The target is a DUF4406 domain-containing protein from Paenibacillus.

Target sequence: MSHMPVVYISGPMTGLPEFNHPAFHRAASQLCELGYHVLNPADVVVEQQDWVTYMRADIKLLMDADMVAVLPGWWKSRGAMLEVRLAEALEMKVITIEKLIVGGESA

Starting minibinder sequence: PSNLSPEGQEVKDALLEVLDEPDDDIVAAFFEYLGFGPDMPDFSDFSDADLRAFDREIGRKVVLFRDLVRAARA

Predicted starting complex, target first:
């Protein structure tokens, strides 16, 4: 392949142990091993640790991607749902992490 | 994202403009307008109305909010 797309990882964080960061890091590692460039919101660092500052940074990171990979349970997360709907309005591909990993192995 | 339709490009431009607002209250109001806020649980059952609002209007809401902020500052 001549070019691998930049992938933003979206999924539930708030209300889960460790903000679900282990799941984000695991997904990022799997995609990196397949050659993708990954934008991982679990790595975002902000000066003020409030929801607006994180969400602003997360959406700006999303906008640097070519596509979105969603983690299990994303449809129950208001934050992930917002990210997916914005991605669709920005004409970005949205795909499950499972399908993306299988697709990368098949290509 | 790149190579967007004119409609997609306007959403992108509007979103970048709103996210660059230095006033956190304006940005918080933006996310709340889109249906996201700190008082809403992440793992709640969305109503059909909530899902329809996210699915059909989010791009238009982004552009509208950008225009409202511009109007307030004009």
């Amino acid at each position: 392949m001549s070019h691998m797309p930049v992938v933003y990882i979206s999924g539930p964080m708030t209300g889960l142990p460790e903000f679900n960061h282990p799941a984000f890091h695991r997904a990022a590692s799997q995609l990196c091993e397949l050659g993708y460039h990954v934008l991982n919101p679990a790595d975002v660092v902000v000066e003020q640790q409030d929801w607006v500052t994180y969400m602003r940074a997360d959406i700006k990171l999303l906008m640097d991607a070519d596509m979105v990979a969603v983690l299990p349970g994303w449809w129950k997360s208001r934050g992930a749902m917002l990210e997916v709907r914005l991605a669709e309005a920005l004409e970005m591909k949205v795909i499950t992490i499972e399908k993306l990993i299988v697709g990368g192995e098949s290509a | 994202p790149s190579n967007l339709s004119p409609e997609g490009q306007e959403v992108k431009d509007a979103l970048l403009e709103v996210l660059d607002e230095p006033d956190d209250d304006i940005v918080a109001a933006f996310f709340e307008y889109l249906g996201f806020g700190p008082d809403m649980p992440d793992f709640s059952d969305f109503s059909d109305a909530d899902l329809r609002a996210f699915d059909r209007e989010i791009g238009r809401k982004v552009v509208l909010f950008r225009d409202l902020v511009r109007a307030a500052r004009a």

All structures and binding outcomes here are computed predictions, not measurements.

## Mutant 1: A49->E

Relative to the starting design, A49->E probably binds better in the model, and it becomes the running best. Neither side chain at this helix 3 position holds a target contact, so no direct interaction explains the gain. Elsewhere, binder M40 and F43 settle against target M81, while binder P41 loses its backbone hydrogen bond to target R78.

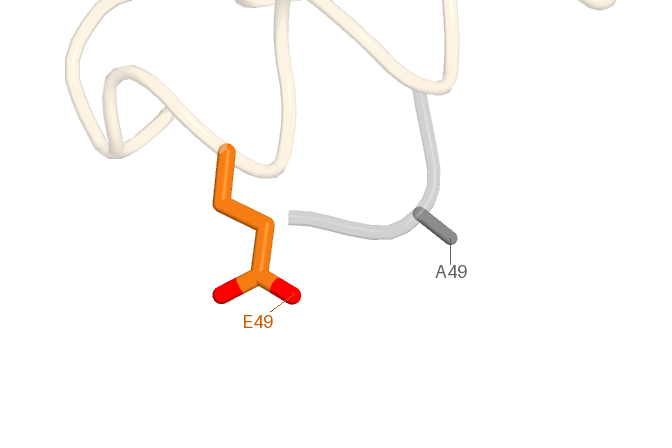
A49->E, with the old binder overlaid on the new pose, the old side chain gray and the new orange; target residues, otherwise blue, are too distant to appear. Only one of the repeated predictions is pictured each time, with dashes for its possible hydrogen bonds; the text follows the consensus of the predictions, so the two can differ.

## Mutant 2: V11->L

Once V11->L is made, the predicted interaction is severely undermined. In helix 1, valine rests on target L90. Leucine also reaches target A89, but the binder shifts and its L15 leaves target I59, suggesting that the longer side chain does not fit.

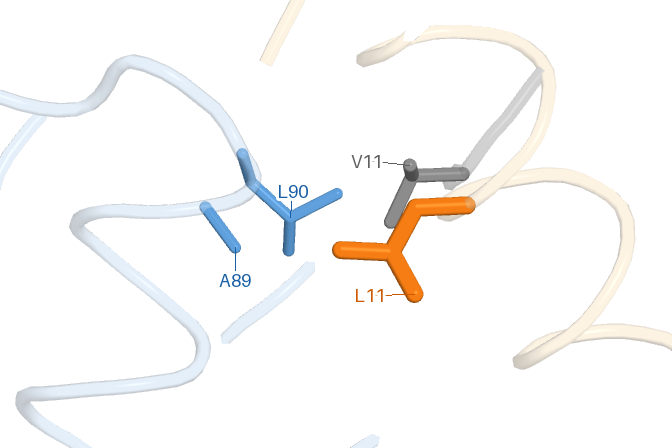
V11->L beside target A89 and L90.

## Mutant 3: G8->Y

The predicted consequence of G8->Y is much weaker binding. This helix 1 glycine makes a backbone hydrogen bond to target E91. Tyrosine also bonds to E91 and lies against target L90, yet the pose moves and binder P1 and L4 lose contacts. The ring may wedge apart a close approach that glycine allows.

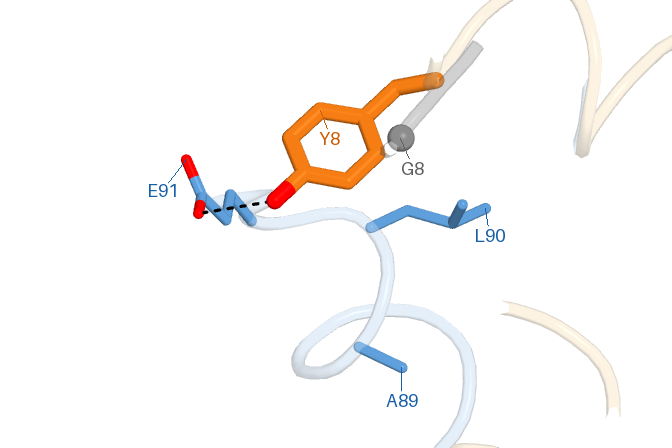
G8->Y with target A89, L90 and E91.

## Mutant 4: G8->N

Per the model, G8->N probably lowers affinity sharply. Asparagine trades glycine's bond to target E91 for one to the backbone of target L90, and the binder again shifts. Since both a large aromatic and a smaller polar residue disturb the pose, there seems to be little room for a side chain.

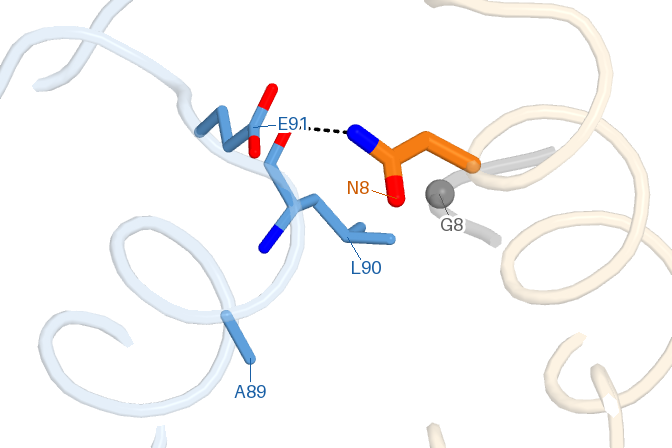
G8->N with target A89, L90 and E91.

## Mutant 5: S2->A

Computed affinity following S2->A turns out lower. Serine, in the binder's N-terminal loop, only grazes target D66, and alanine has no lasting contact. The hydroxyl may help beside this acidic residue, but so faint a contact leaves the cause uncertain.

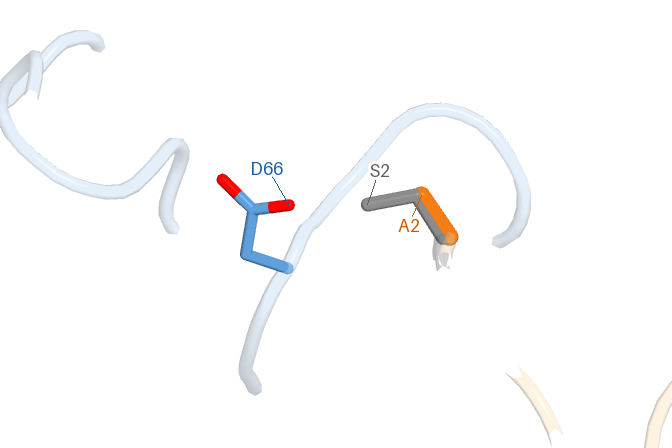
S2->A near target D66.

## Mutant 6: F36->W

Under F36->W, predicted affinity goes down. From the loop after helix 2, phenylalanine nestles against target R78, M81, L82 and R85. Tryptophan keeps R78 and L82 but exchanges M81 and R85 for W51, M55 and G79. The larger ring apparently matches this patch less well.

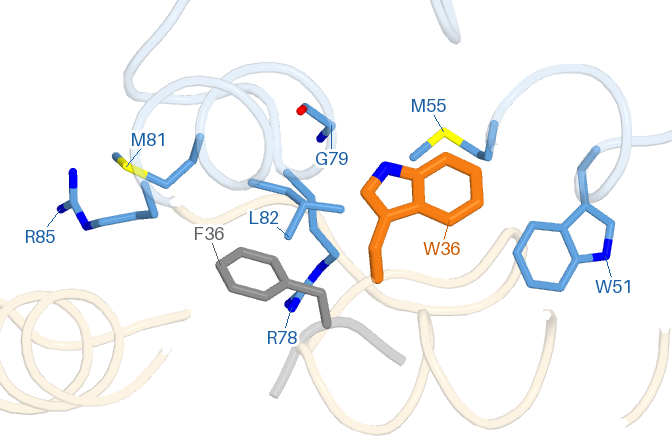
F36->W among target W51, M55, R78, G79, M81, L82 and R85.

## Mutant 7: F36->M

Relative to the running best, F36->M is predicted to bind worse. Methionine meets target M55, R78 and L82 but, like tryptophan, gives up M81 and R85. Together, these mutants suggest that phenylalanine's shape matters beyond its hydrophobicity.

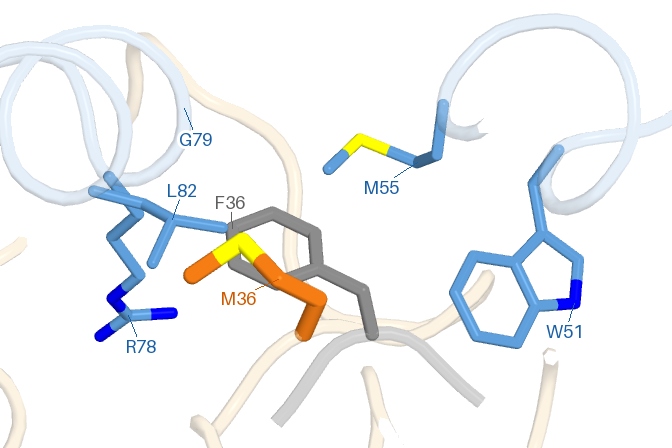
F36->M, with the old binder overlaid on the new pose, near target W51, M55, R78 and L82.

## Mutant 8: L4->A

Once L4->A is made, the modeled interaction is greatly weakened. Leucine reaches from the N-terminal loop to target E91, whereas alanine falls short. Binder P1 also comes off target M63 and M92, so leucine may help seat this whole end of the chain.

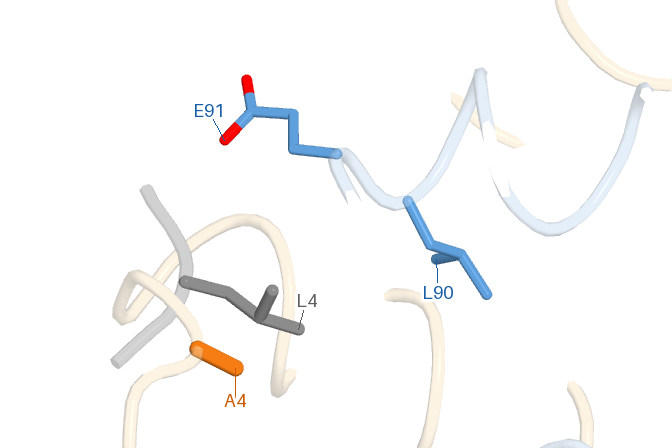
L4->A beside target L90 and E91.

## Mutant 9: V11->F

The expected consequence of V11->F is much weaker binding. The ring adds target L86 and A89 to valine's contact with L90. As with leucine, however, the pose moves and binder L15 loses target I59. Extra bulk here seems to cost more than its new contacts repay.

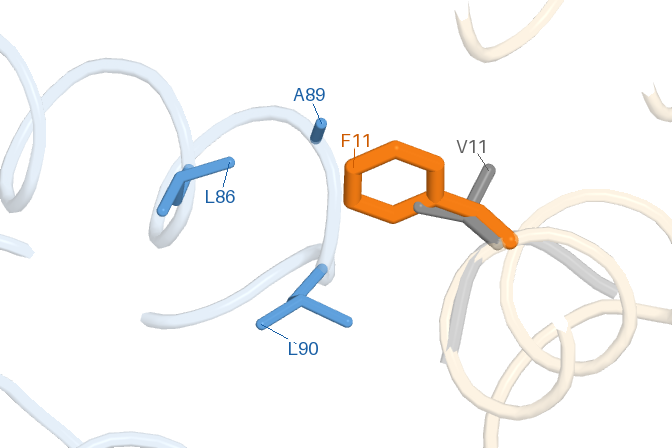
V11->F with target L86, A89 and L90.

## Mutant 10: D20->K

Per the model, D20->K probably lowers affinity. Aspartate at the end of helix 1 forms a salt bridge with target K60, while lysine merely brushes target R56. Reversing the charge removes that bridge and likely adds repulsion from these positive residues.

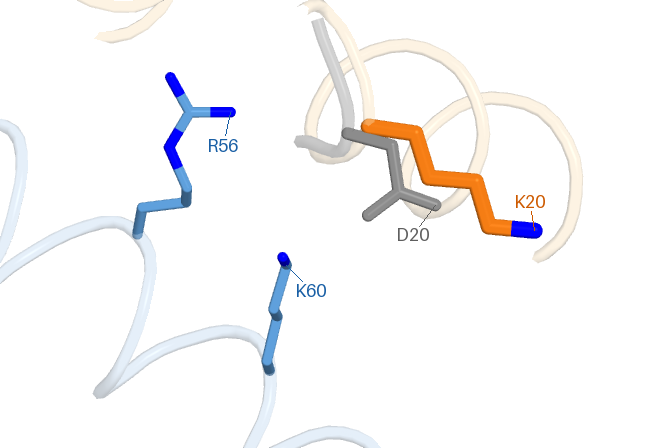
D20->K near target R56 and K60.

## Mutant 11: I58->N

Predicted affinity following I58->N turns out lower. Isoleucine in helix 3 leans on target R85, which asparagine scarcely reaches. Arginine has a nonpolar stem, which a hydrophobic side chain probably covers better than a polar amide does.

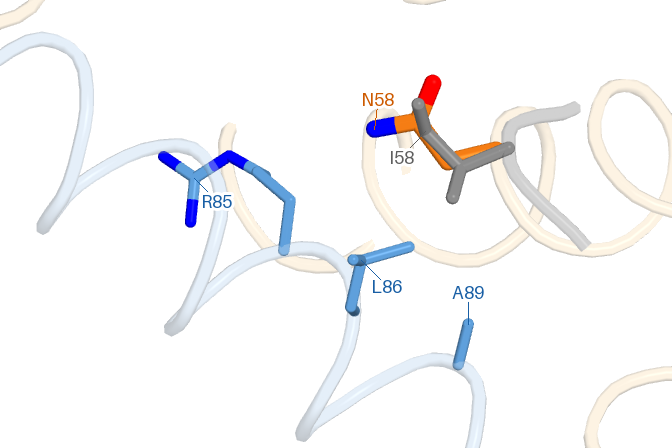
I58->N with target R85, L86 and A89.

## Mutant 12: G37->Y

Under G37->Y, computed affinity drops steeply. This loop glycine makes a backbone hydrogen bond to target R78. Tyrosine loses it and only skims target W51 and R78. Glycine may permit a backbone shape that positions the loop, since binder F36 and M40 also lose contacts.

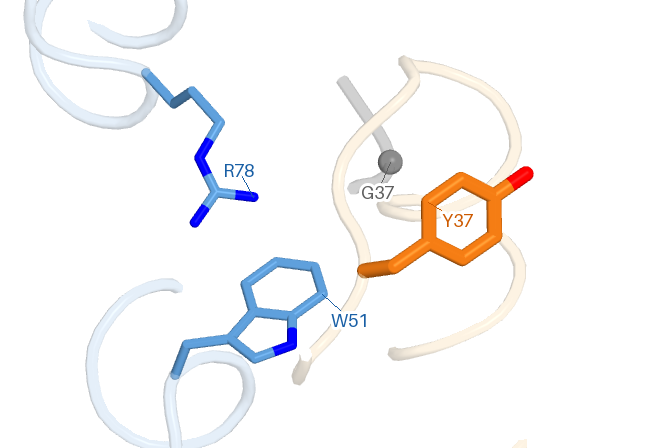
G37->Y near target W51 and R78.

## Mutant 13: I58->L

Relative to the running best, I58->L is predicted to bind far worse. Leucine keeps target R85 and adds M81 and L82, but binder F36 loses its hold on M81 and R85. Moving the side chain's branch point may make it compete with F36 for that surface, so hydrophobicity alone seems insufficient.

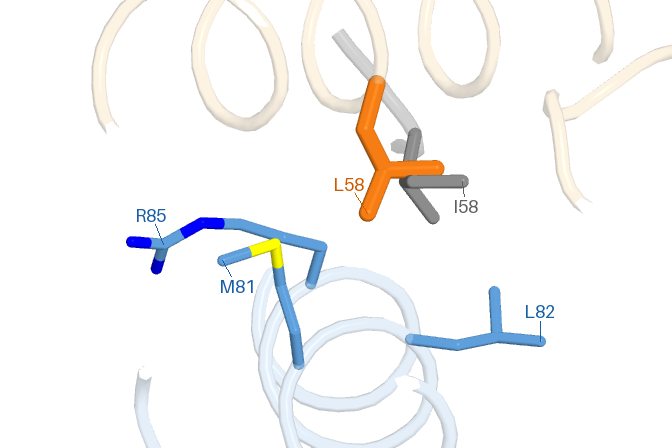
I58->L, with the old binder overlaid on the new pose, beside target M81, L82 and R85.

## Mutant 14: F43->I

Once F43->I is made, the predicted interaction is badly undermined. This loop phenylalanine rests on target M81, and isoleucine additionally touches K76, S77 and R78. Meanwhile, binder M40 leaves target M81 and binder F36 leaves target R85, suggesting that the aromatic ring helps organize the loop.

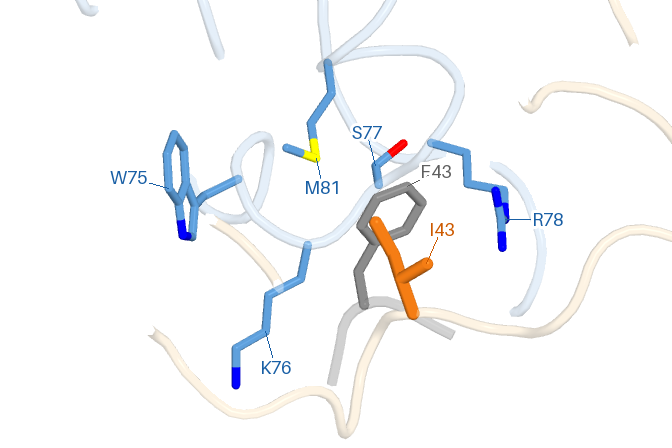
F43->I, with the old binder overlaid on the new pose, among target W75, K76, S77, R78 and M81.

## Mutant 15: P38->E

The predicted consequence of P38->E is stronger binding, and the substitution joins A49->E in the running best. Both proline and glutamate make only glancing contact from the loop to target R78. Charge attraction or a freer backbone could help, but no salt bridge appears.

Farther away, binder K12 gains a hydrogen bond to the backbone of target M63, while binder L4 and S5 release target E91. The contacts do not settle the cause.

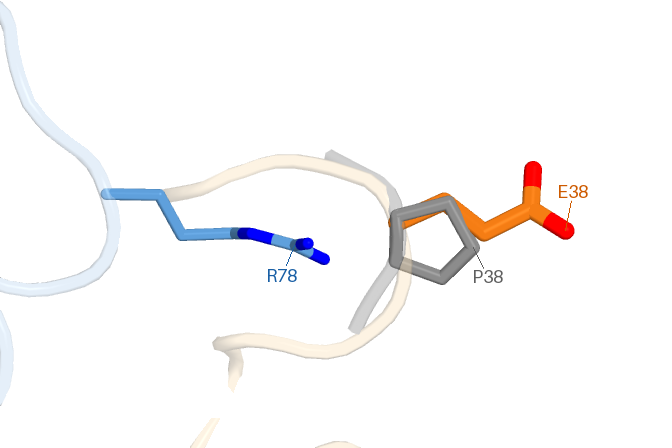
P38->E near target R78.

## Mutant 16: K12->M

Per the model, K12->M probably leaves affinity about the same, and it is not carried forward. In helix 1, methionine retains lysine's packing against target M63, loses the hydrogen bond to its backbone and adds target L90. The hydrophobic gain may offset the polar loss.

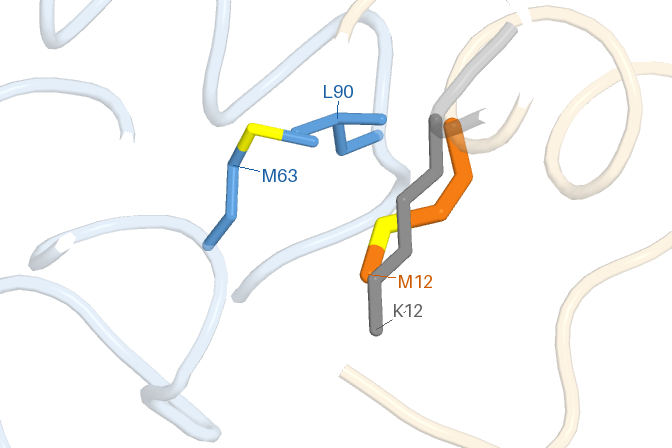
K12->M with target M63 and L90.

## Mutant 17: L34->V

Under L34->V, predicted affinity holds roughly steady, so leucine stays. Either residue at this helix 2 position makes only marginal contact with target L82, which may explain why shortening it matters little.

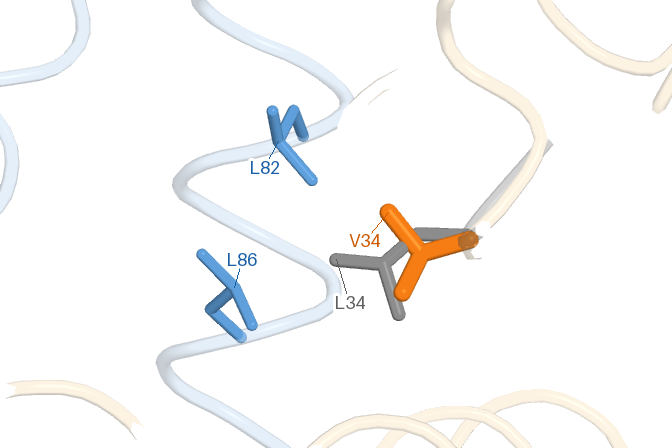
L34->V near target L82 and L86.

## What the predictions favor

The overall best is A49->E + P38->E, which has a confidently modeled interface and is predicted to bind far better than the start.

Final sequence: PSNLSPEGQEVKDALLEVLDEPDDDIVAAFFEYLGFGEDMPDFSDFSDEDLRAFDREIGRKVVLFRDLVRAARA

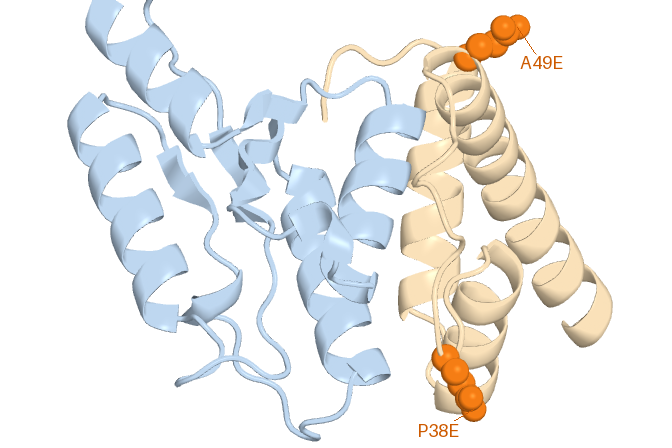
The final complex, with the target pale blue, the binder pale orange and the substituted side chains E38 and E49 as orange spheres.

The predictions favor a closely fitted hydrophobic face. Binder V11, L15, L16 and L19 together cover target I59, M63, L86 and L90, while binder V27 and F31 cover the region around target W51, V52 and M55. Binder F36, M40 and F43 gather around target M81, with phenylalanine preferred at 36 and 43 over the alternatives tried.

Polar contacts complete this face. Acidic binder D20 and D55 pair with target K60 and R85, respectively. The binder's backbone bonds to target R56 through L19 and E21, and to target R78 through G37. Glutamate is favored at binder positions 38 and 49, although neither has a firm target contact.

The predictions also favor keeping binder S2, L4 and I58. They argue against enlarging V11, putting a positive charge at 20 or replacing the glycines at 8 and 37, even when the new side chain reaches more of the target.